Scientist: The surface this nanobody covers is mostly helical, with acidic side chains beside a hydrophobic patch. It belongs to the ATP-cone domain of the transcriptional repressor NrdR from Lactobacillus delbrueckii subsp. bulgaricus.

Target: LLVIKNDGTREAFSREKILNGVAAACQKRPVTSEQLNKLVDNVENRIRAKGVSEIYSKEIGELVMDQLADIDDVAYIRFASIYRQFTDMSS

Starting nanobody: QVQLQESGGGLVQAGESLRLSCAASGGTSSARLLGWFRQAPGKEREFVASINNRSGRTYAMDFVKGRFTISRDNSKNTLYLQMNSLKPEDTAVYYCAAFQIISTPGTFRVTIYWGQGTQVTVSS

This is the structural model for those sequences.
């Protein structure tokens, strides 16, 4: 499974990279390591269910944010700020 | 195109209350999170409170918890912030925001719509 980055390059899927990014968004938030690992497991499972050999990094971000919205609003906002530089139509 | 317009700000004395309103046009039904932020002079914009547009669950930061209540009226397409027991440190420009995720095949985009802001000034 390969991840297509924003610059068009490809890298191998890394669970650790996703977990680290989500953990950073949840810093000092009441989100347990169990919740973080479950979130990443759910993201991996949804990716595997697609049956594809490649996925855009943006789609991974969507899957993460969909789960964060039901876990912690501050973590959701922080993670959204990472993706804002690609999608902010007003700035 | 979502457009947000705040109102209800003003000058009040410490301990008083204000209710801020945010009128939305262009529909916020696709936004996952609606919220209030504030920015004091010389400081970064900070998150205050939010409502999950899907579940209706609300959240408020500890520095306003118990004093500020976020709510919405879907029939009027309006988001509210009830601000009680105001303190001088609550003085700021208050912004409403809508966090919209646009997801289509091959496309993922996070858009944050901001209002123009309304000034709240709390004098001691």
């Amino acid at each position: 499974l390969l991840v297509i980055k924003n610059d068009g390059t490809r890298e191998a899927f890394s669970r650790e990279k996703i977990l680290n990014g989500v953990a950073a968004a949840c810093q000092k938030r009441p989100v347990t390591s169990e919740q973080l690992n479950k979130l990443v497991d759910n993201v991996e499972n949804r990716i595997r269910a697609k049956g594809v050999s490649e996925i855009y990094s943006k789609e991974i971000g969507e899957l993460v944010m969909d789960q964060l919205a039901d876990i912690d609003d501050v973590a959701y906002i922080r993670f959204a700020s990472i993706y804002r530089q690609f999608t902010d139509m007003s700035s | 195109q979502v457009q947000l317009q705040e109102s209800g700000g003003g000058l009040v004395q410490a301990g008083e209350s204000l209710r801020l309103s945010c009128a939305a046009s262009g529909g916020t039904s696709s936004a996952r999170l609606l919220g209030w932020f504030r920015q004091a002079p010389g400081k970064e914009r900070e998150f205050v409170a939010s409502i999950n547009n899907r579940s209706g669950r609300t959240y408020a930061m500890d520095f306003v918890k118990g004093r500020f209540t976020i709510s919405r009226d879907n029939s009027k397409n309006t988001l509210y912030l009830q601000m009680n027991s105001l303190k001088p440190e609550d003085t700021a420009v208050y912004y409403c925001a809508a966090f919209q995720i646009i997801s289509t095949p091959g496309t993922f985009r996070v858009t944050i719509y901001w209002g123009q802001g309304t000034q709240v000034t709390v004098s001691s």

Colleague: All structures and binding outcomes here are computed, and none has been measured. Numbering runs sequentially along each chain, without an antibody scheme. Each step makes swaps in the template, the best binder so far.

Scientist: Is the variant with I101H and I112V, both in CDR3, likely to gain or lose affinity?

Colleague: It is predicted to gain, and becomes the template. I101 rests against target Y76, whereas histidine can hydrogen-bond to it. The shorter V112 largely gives up contact with target R84. The new bond plausibly helps, though the paired swaps leave the credit uncertain.

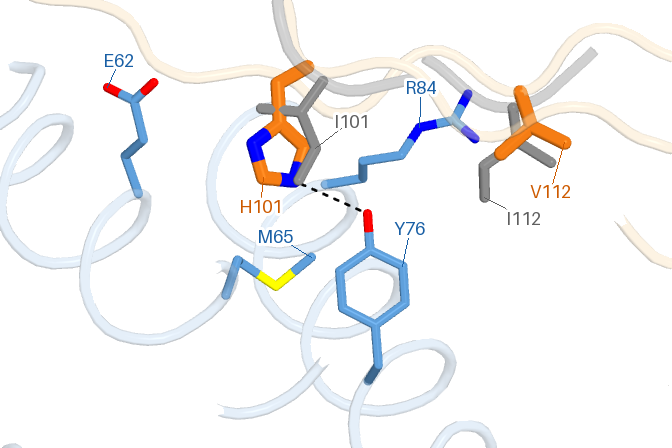
I101H and I112V near target M65, Y76 and R84, with old side chains gray, new ones orange and target residues blue. Here and below, any dashes link polar atoms that lie close in one sampled model; a bond that most other predictions lack is treated as absent in the text.

Scientist: True or false: with S103T in CDR3, the binder no longer binds as well as the template.

Colleague: False; predicted binding is about equal, and the template stays. Both small hydroxyl side chains only graze target E62.

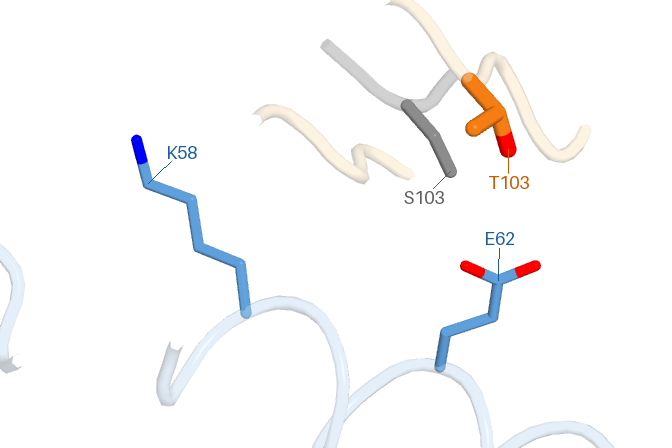
S103T near target K58 and E62.

Scientist: Compared with the template, do R57Y in CDR2 and G106R in CDR3 improve binding?

Colleague: No, predicted binding declines. R57 forms a salt bridge with target D73 and hydrogen-bonds to the backbone of target A69 and D70. Tyrosine merely brushes D73, while R106 makes a backbone hydrogen bond with target K50. Removing a positive charge from this acidic patch is the likelier cost.

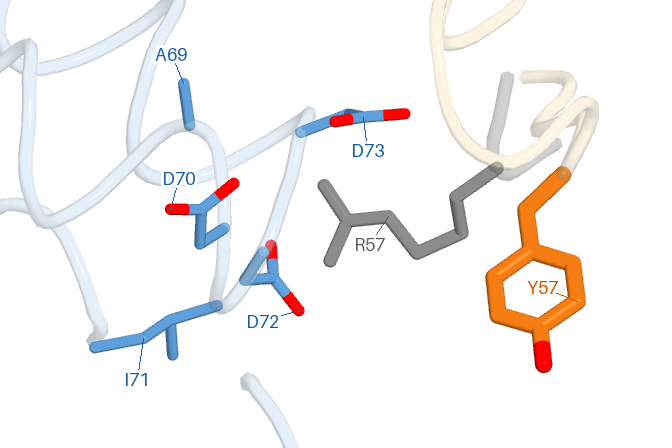
R57Y near target A69, D70 and D73.

Scientist: Does R32W in CDR1 strengthen the binder's hold?

Colleague: No, the modelled hold gets weaker. Arginine's salt bridge to target D66 gives way to tryptophan lying against target D66 and Y76. Aromatic bulk apparently cannot replace the charge pairing.

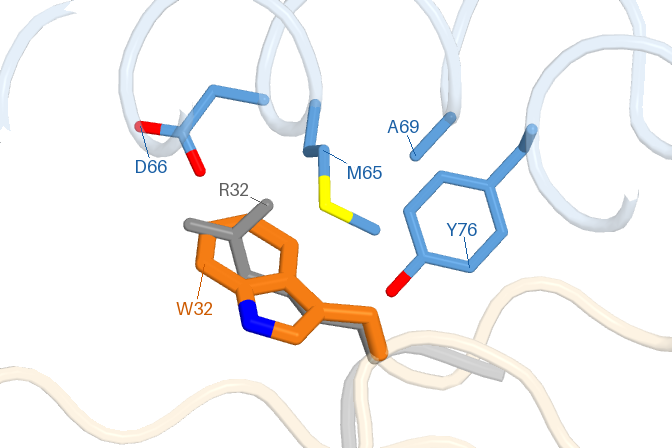
R32W near target D66, A69 and Y76.

Scientist: H101L: keep or toss?

Colleague: Toss; computed binding worsens. Leucine touches target D66 but loses histidine's hydrogen bond to target Y76. This lone swap supports the idea that the polar contact matters.

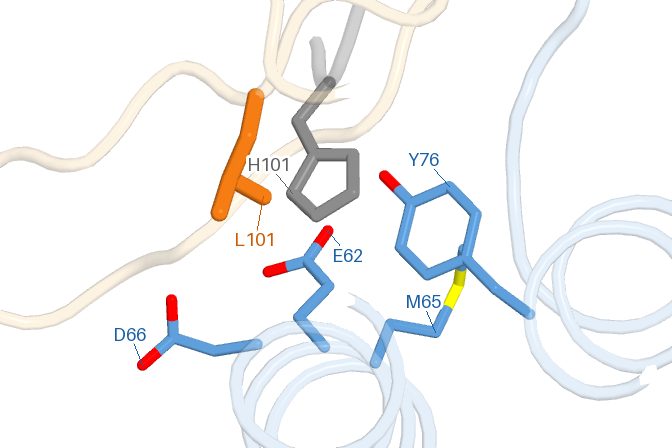
H101L near target M65, D66 and Y76.

Scientist: Should P105G in CDR3 gain or lose affinity?

Colleague: A gain is predicted, so it joins the template. Proline only skims target K58, and glycine has no lasting contact. The pose shifts, however, bringing binder F99 against target F86 and giving binder G106 a backbone hydrogen bond with target K50. A more flexible loop may allow a better fit.

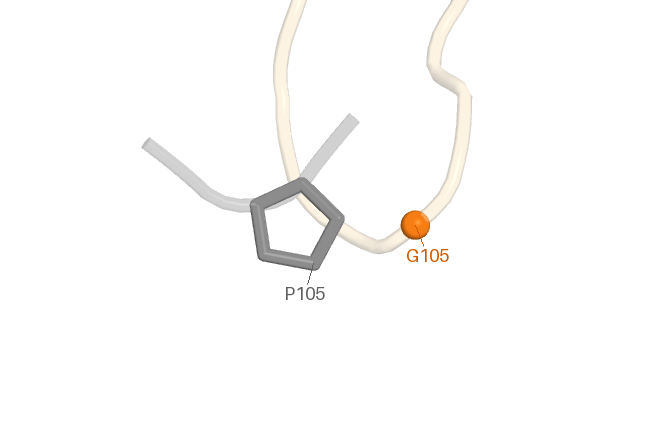
P105G, with the old binder laid onto the new pose and no target residue close enough to draw.

Scientist: True or false: with S50H and R57Y in CDR2, binding falls short of the template's.

Colleague: True, by a large predicted margin. In the template, both residues engage target D73, S50 by a hydrogen bond and R57 by a salt bridge. The variant cannot be placed reliably, so disruption around that aspartate is only an inference.

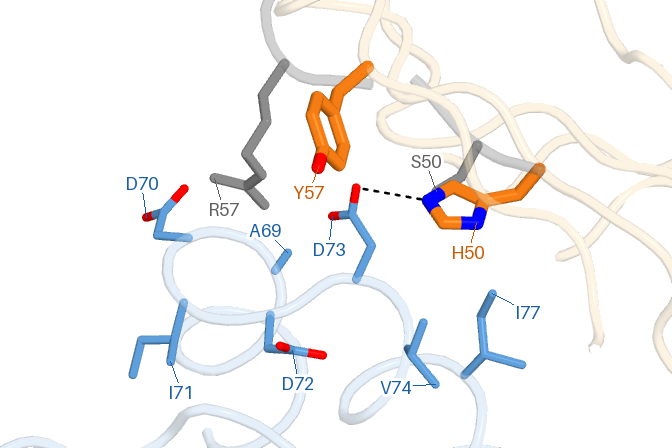
S50H and R57Y near target D70, D73 and I77.

Scientist: Does the L33Q version, changed in CDR1, improve on the template?

Colleague: No, predicted binding declines sharply. Leucine sits against target D73, and with glutamine no dependable arrangement emerges. The position seems to need nonpolar packing despite its acidic neighbor.

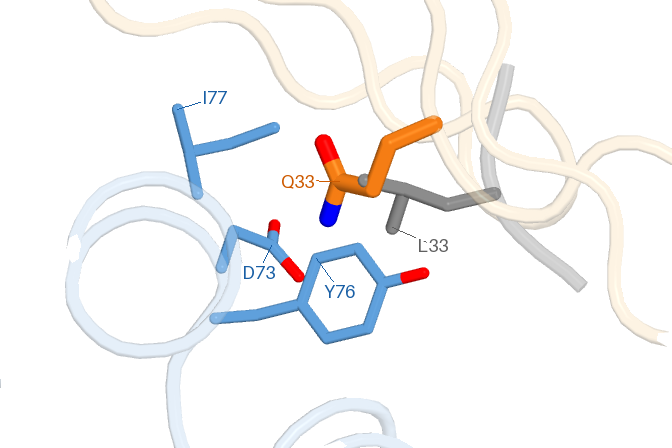
L33Q near target D73, Y76 and I77.

Scientist: Do H101F and V110I in CDR3 tighten the hold?

Colleague: No, it is expected to be far weaker. H101 now hydrogen-bonds to target D66 and Y76, which phenylalanine's ring cannot reproduce. V110 nestles against target E62 and M65, where isoleucine might crowd. Without a trustworthy pose, either swap could be responsible.

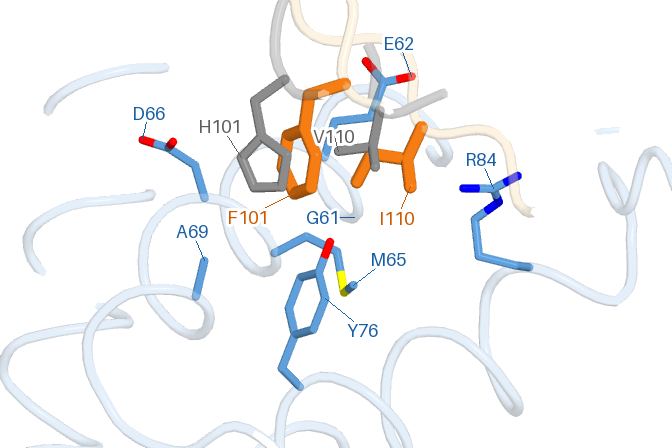
H101F and V110I near target E62, M65, D66 and Y76.

Scientist: N52I in CDR2 with G106Y: keep or toss?

Colleague: Toss; predicted binding is much worse. I52 touches target A69 and D73 but loses asparagine's hydrogen bond to the A69 backbone. Y106 meets target Y56, replacing the backbone bond with target K50. The pose moves, and binder R32 loses its salt bridge to target D70. The new packing seems a poor trade for those polar contacts.

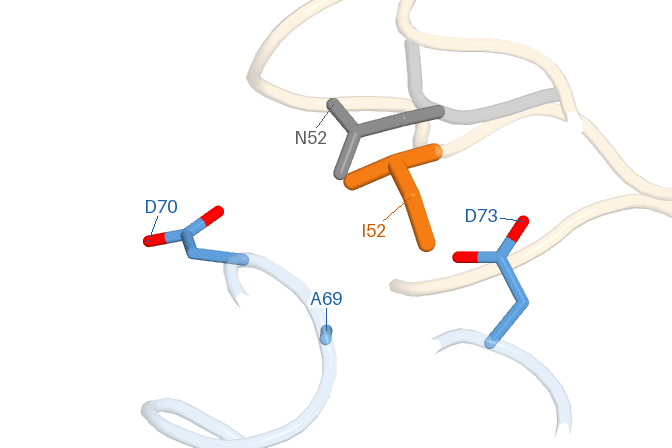
N52I near target A69, D70 and D73.

Scientist: Is affinity likely to rise or fall with S50Y, H101L, F108H and V110E?

Colleague: It is predicted to fall steeply, and no convincing pose emerges. The swaps alter S50's partnership with target D73, H101's with target D66 and Y76, and the CDR3 packing of F108 and V110 around target E62. Glutamate could be repelled there, but its share cannot be separated out.

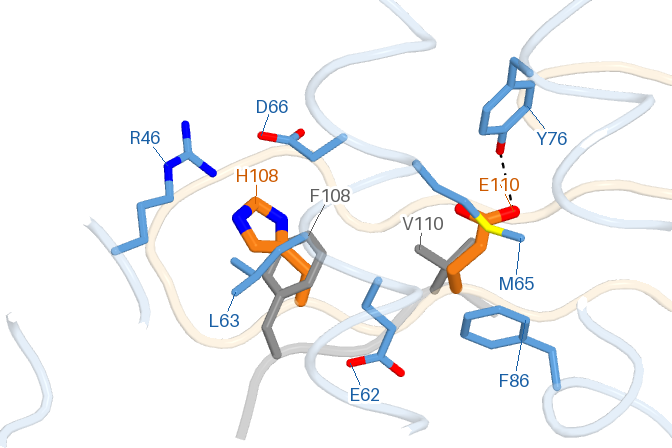
V110E and F108H near target E62, L63, M65 and D66.

Scientist: True or false: T28I in CDR1, T58A in CDR2, G105P and V112I together bind less well than the template.

Colleague: False; computed binding holds level, and the template stays. Binder positions 28, 58 and 105 have no stable contact before or after, while I112 reaches target F86. Proline returns without a net penalty, which the contacts do not clearly explain. Glycine's advantage may depend on context.

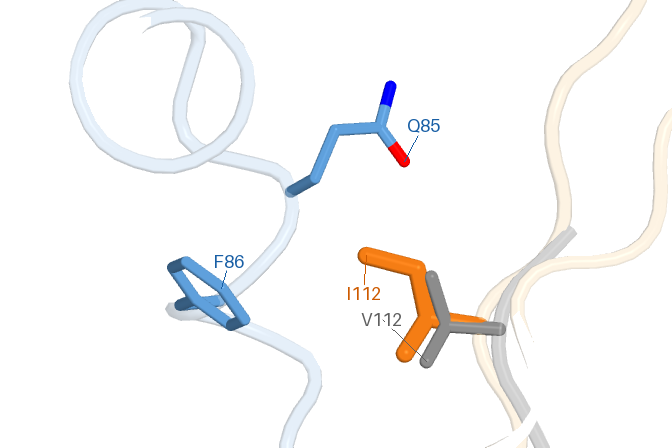
V112I near target Q85 and F86.

Scientist: Against the template, does binding improve with S50Y and R57Y?

Colleague: No, the prediction is far worse, and the binder's placement becomes uncertain. Again the hydrogen bond and salt bridge partners of target D73 are both replaced. Two bulky neutral rings probably suit that carboxylate poorly.

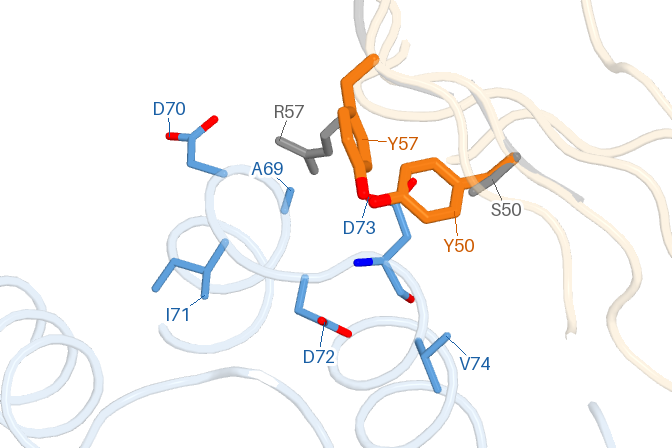
S50Y and R57Y near target D70, D73 and V74, with the variant laid onto the earlier design's pose.

Scientist: Do R32Q and V110R strengthen binding?

Colleague: No, modelled binding weakens greatly. Glutamine lacks the charge R32 offers target D66 and D70, and a long, charged arginine replaces the compact V110 beside target E62 and M65. Both could hurt, but there is no reliable structure to decide.

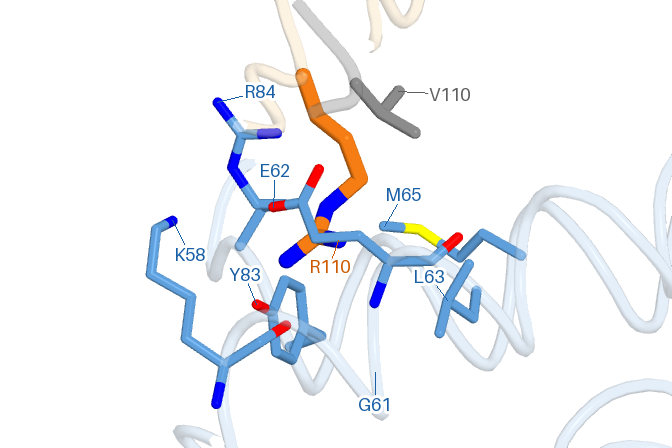
V110R near target E62, M65 and R84, with the variant laid onto the earlier design's pose.

Scientist: N52F and Y59Q in CDR2, with T107N and R109Y in CDR3: keep or toss?

Colleague: Toss; predicted binding worsens. F52 touches target A69 without asparagine's hydrogen bond, and Q59 trades tyrosine's bond with target R29 for bonds with target D72 and D73. N107 stays peripheral, while Y109 gains a bond to target K58. The pose shifts and binder R32 loses target D70, so the losses apparently outweigh the new bonds.

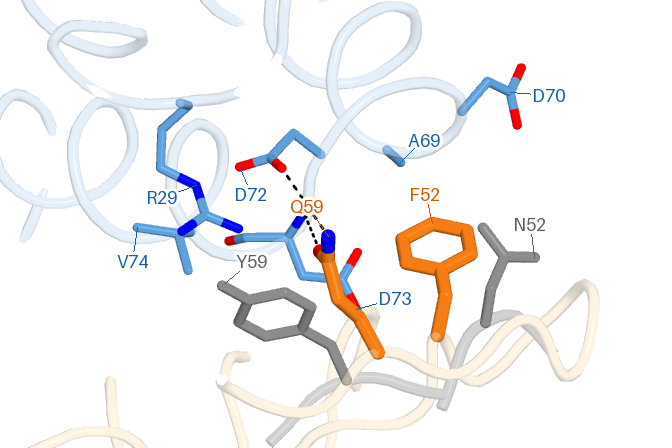
Y59Q and N52F near target R29, A69, D72 and D73.

Scientist: Are S30G in CDR1, S103T, G106Q and V112P likely to add or cost affinity?

Colleague: They are predicted to add it, and all enter the template. In a shifted pose, position 103 goes from no lasting contact to touching target K58 and hydrogen-bonding to target E62. Q106 leans on target Y56, replacing the bond with target K50. Positions 30 and 112 remain unengaged. Binder N52 and R54 gain polar contacts with target D70 and D66, respectively, while H101 lets go of D66. S103T alone is neutral on an earlier template, so the benefit may need the combination.

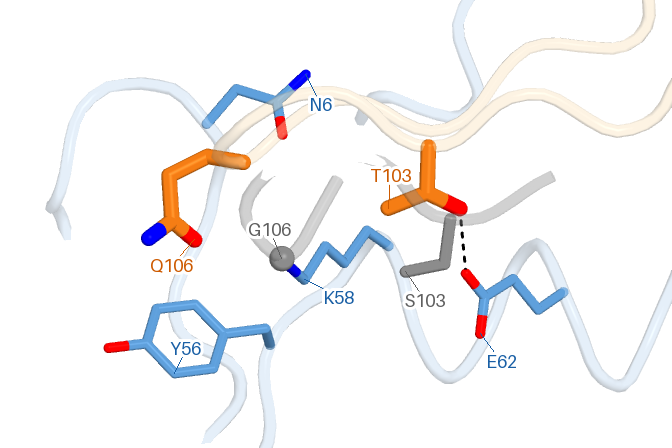
G106Q and S103T near target Y56, K58 and E62, with the old binder laid onto the new pose.

Scientist: True or false: with H101Q and Q106G, the binder no longer matches the template.

Colleague: True; it is expected to bind less well. Q101 keeps the hydrogen bond to target Y76 but loses histidine's packing against target M65 and Y76. G106 exchanges contact with target Y56 for a backbone bond with target K58. Lost packing at either position could explain it.

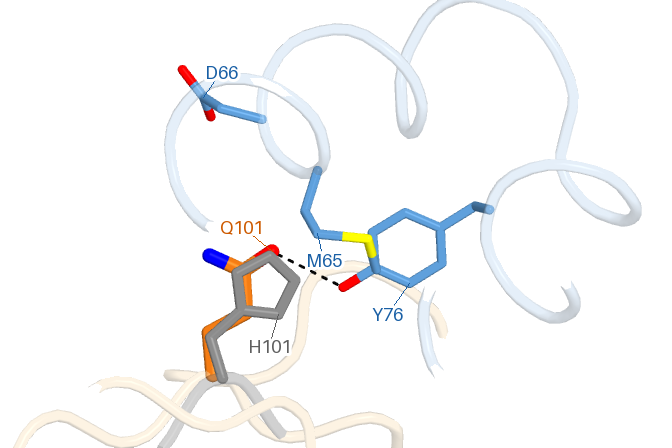
H101Q near target M65, D66 and Y76.

Scientist: Does the version with L33M and T107S bind better than the template?

Colleague: No, predicted binding is on a par, so the template stays. Methionine keeps leucine's contacts with target D73 and Y76 and trades target I77 for A69, consistent with a need for nonpolar packing. S107 gives up threonine's contact with target Q85 at no evident net cost.

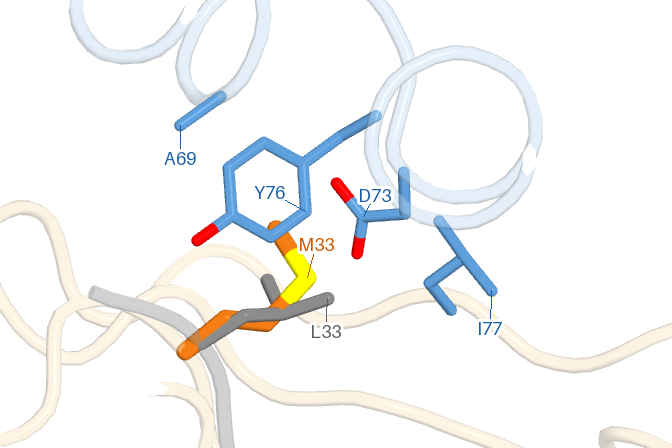
L33M near target A69, D73, Y76 and I77.

Scientist: Which design is best overall?

Colleague: The one carrying S30G, I101H, S103T, P105G, G106Q and I112P relative to the start. Its predicted binding is far better, with moderate confidence in the modelled interface.

Final nanobody: QVQLQESGGGLVQAGESLRLSCAASGGTSGARLLGWFRQAPGKEREFVASINNRSGRTYAMDFVKGRFTISRDNSKNTLYLQMNSLKPEDTAVYYCAAFQHITTGQTFRVTPYWGQGTQVTVSS

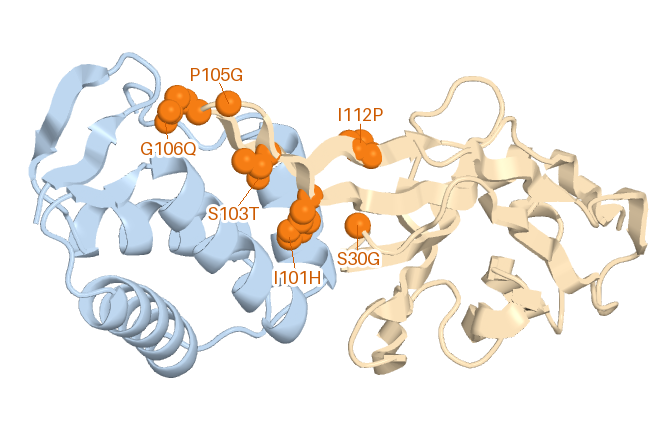
The whole final complex, with the target pale blue, the binder pale orange and side chains that differ from the start as orange spheres.

Scientist: What does this target want from a binder?

Colleague: The predictions favor positive charges and hydrogen-bond donors facing target D66, D70 and D73: arginines at binder positions 32 and 57, with small polar S50 and N52. Target V74, Y76 and I77 take hydrophobic cover from leucine or methionine at binder position 33 and from F37, F47 and F99, though no swap tests those phenylalanines.

In CDR3, they favor histidine at 101, which both packs and hydrogen-bonds at target Y76, and nonpolar F108 and V110 against target M65. Binder T103, G105 and Q106 are favored in combination.

They disfavor aromatic replacements for the residues facing the aspartates, glutamine at 33 and leucine at 101. Charge at 110 also looks risky, although that warning, like those at 50, 52 and 57, rests on steps with several swaps.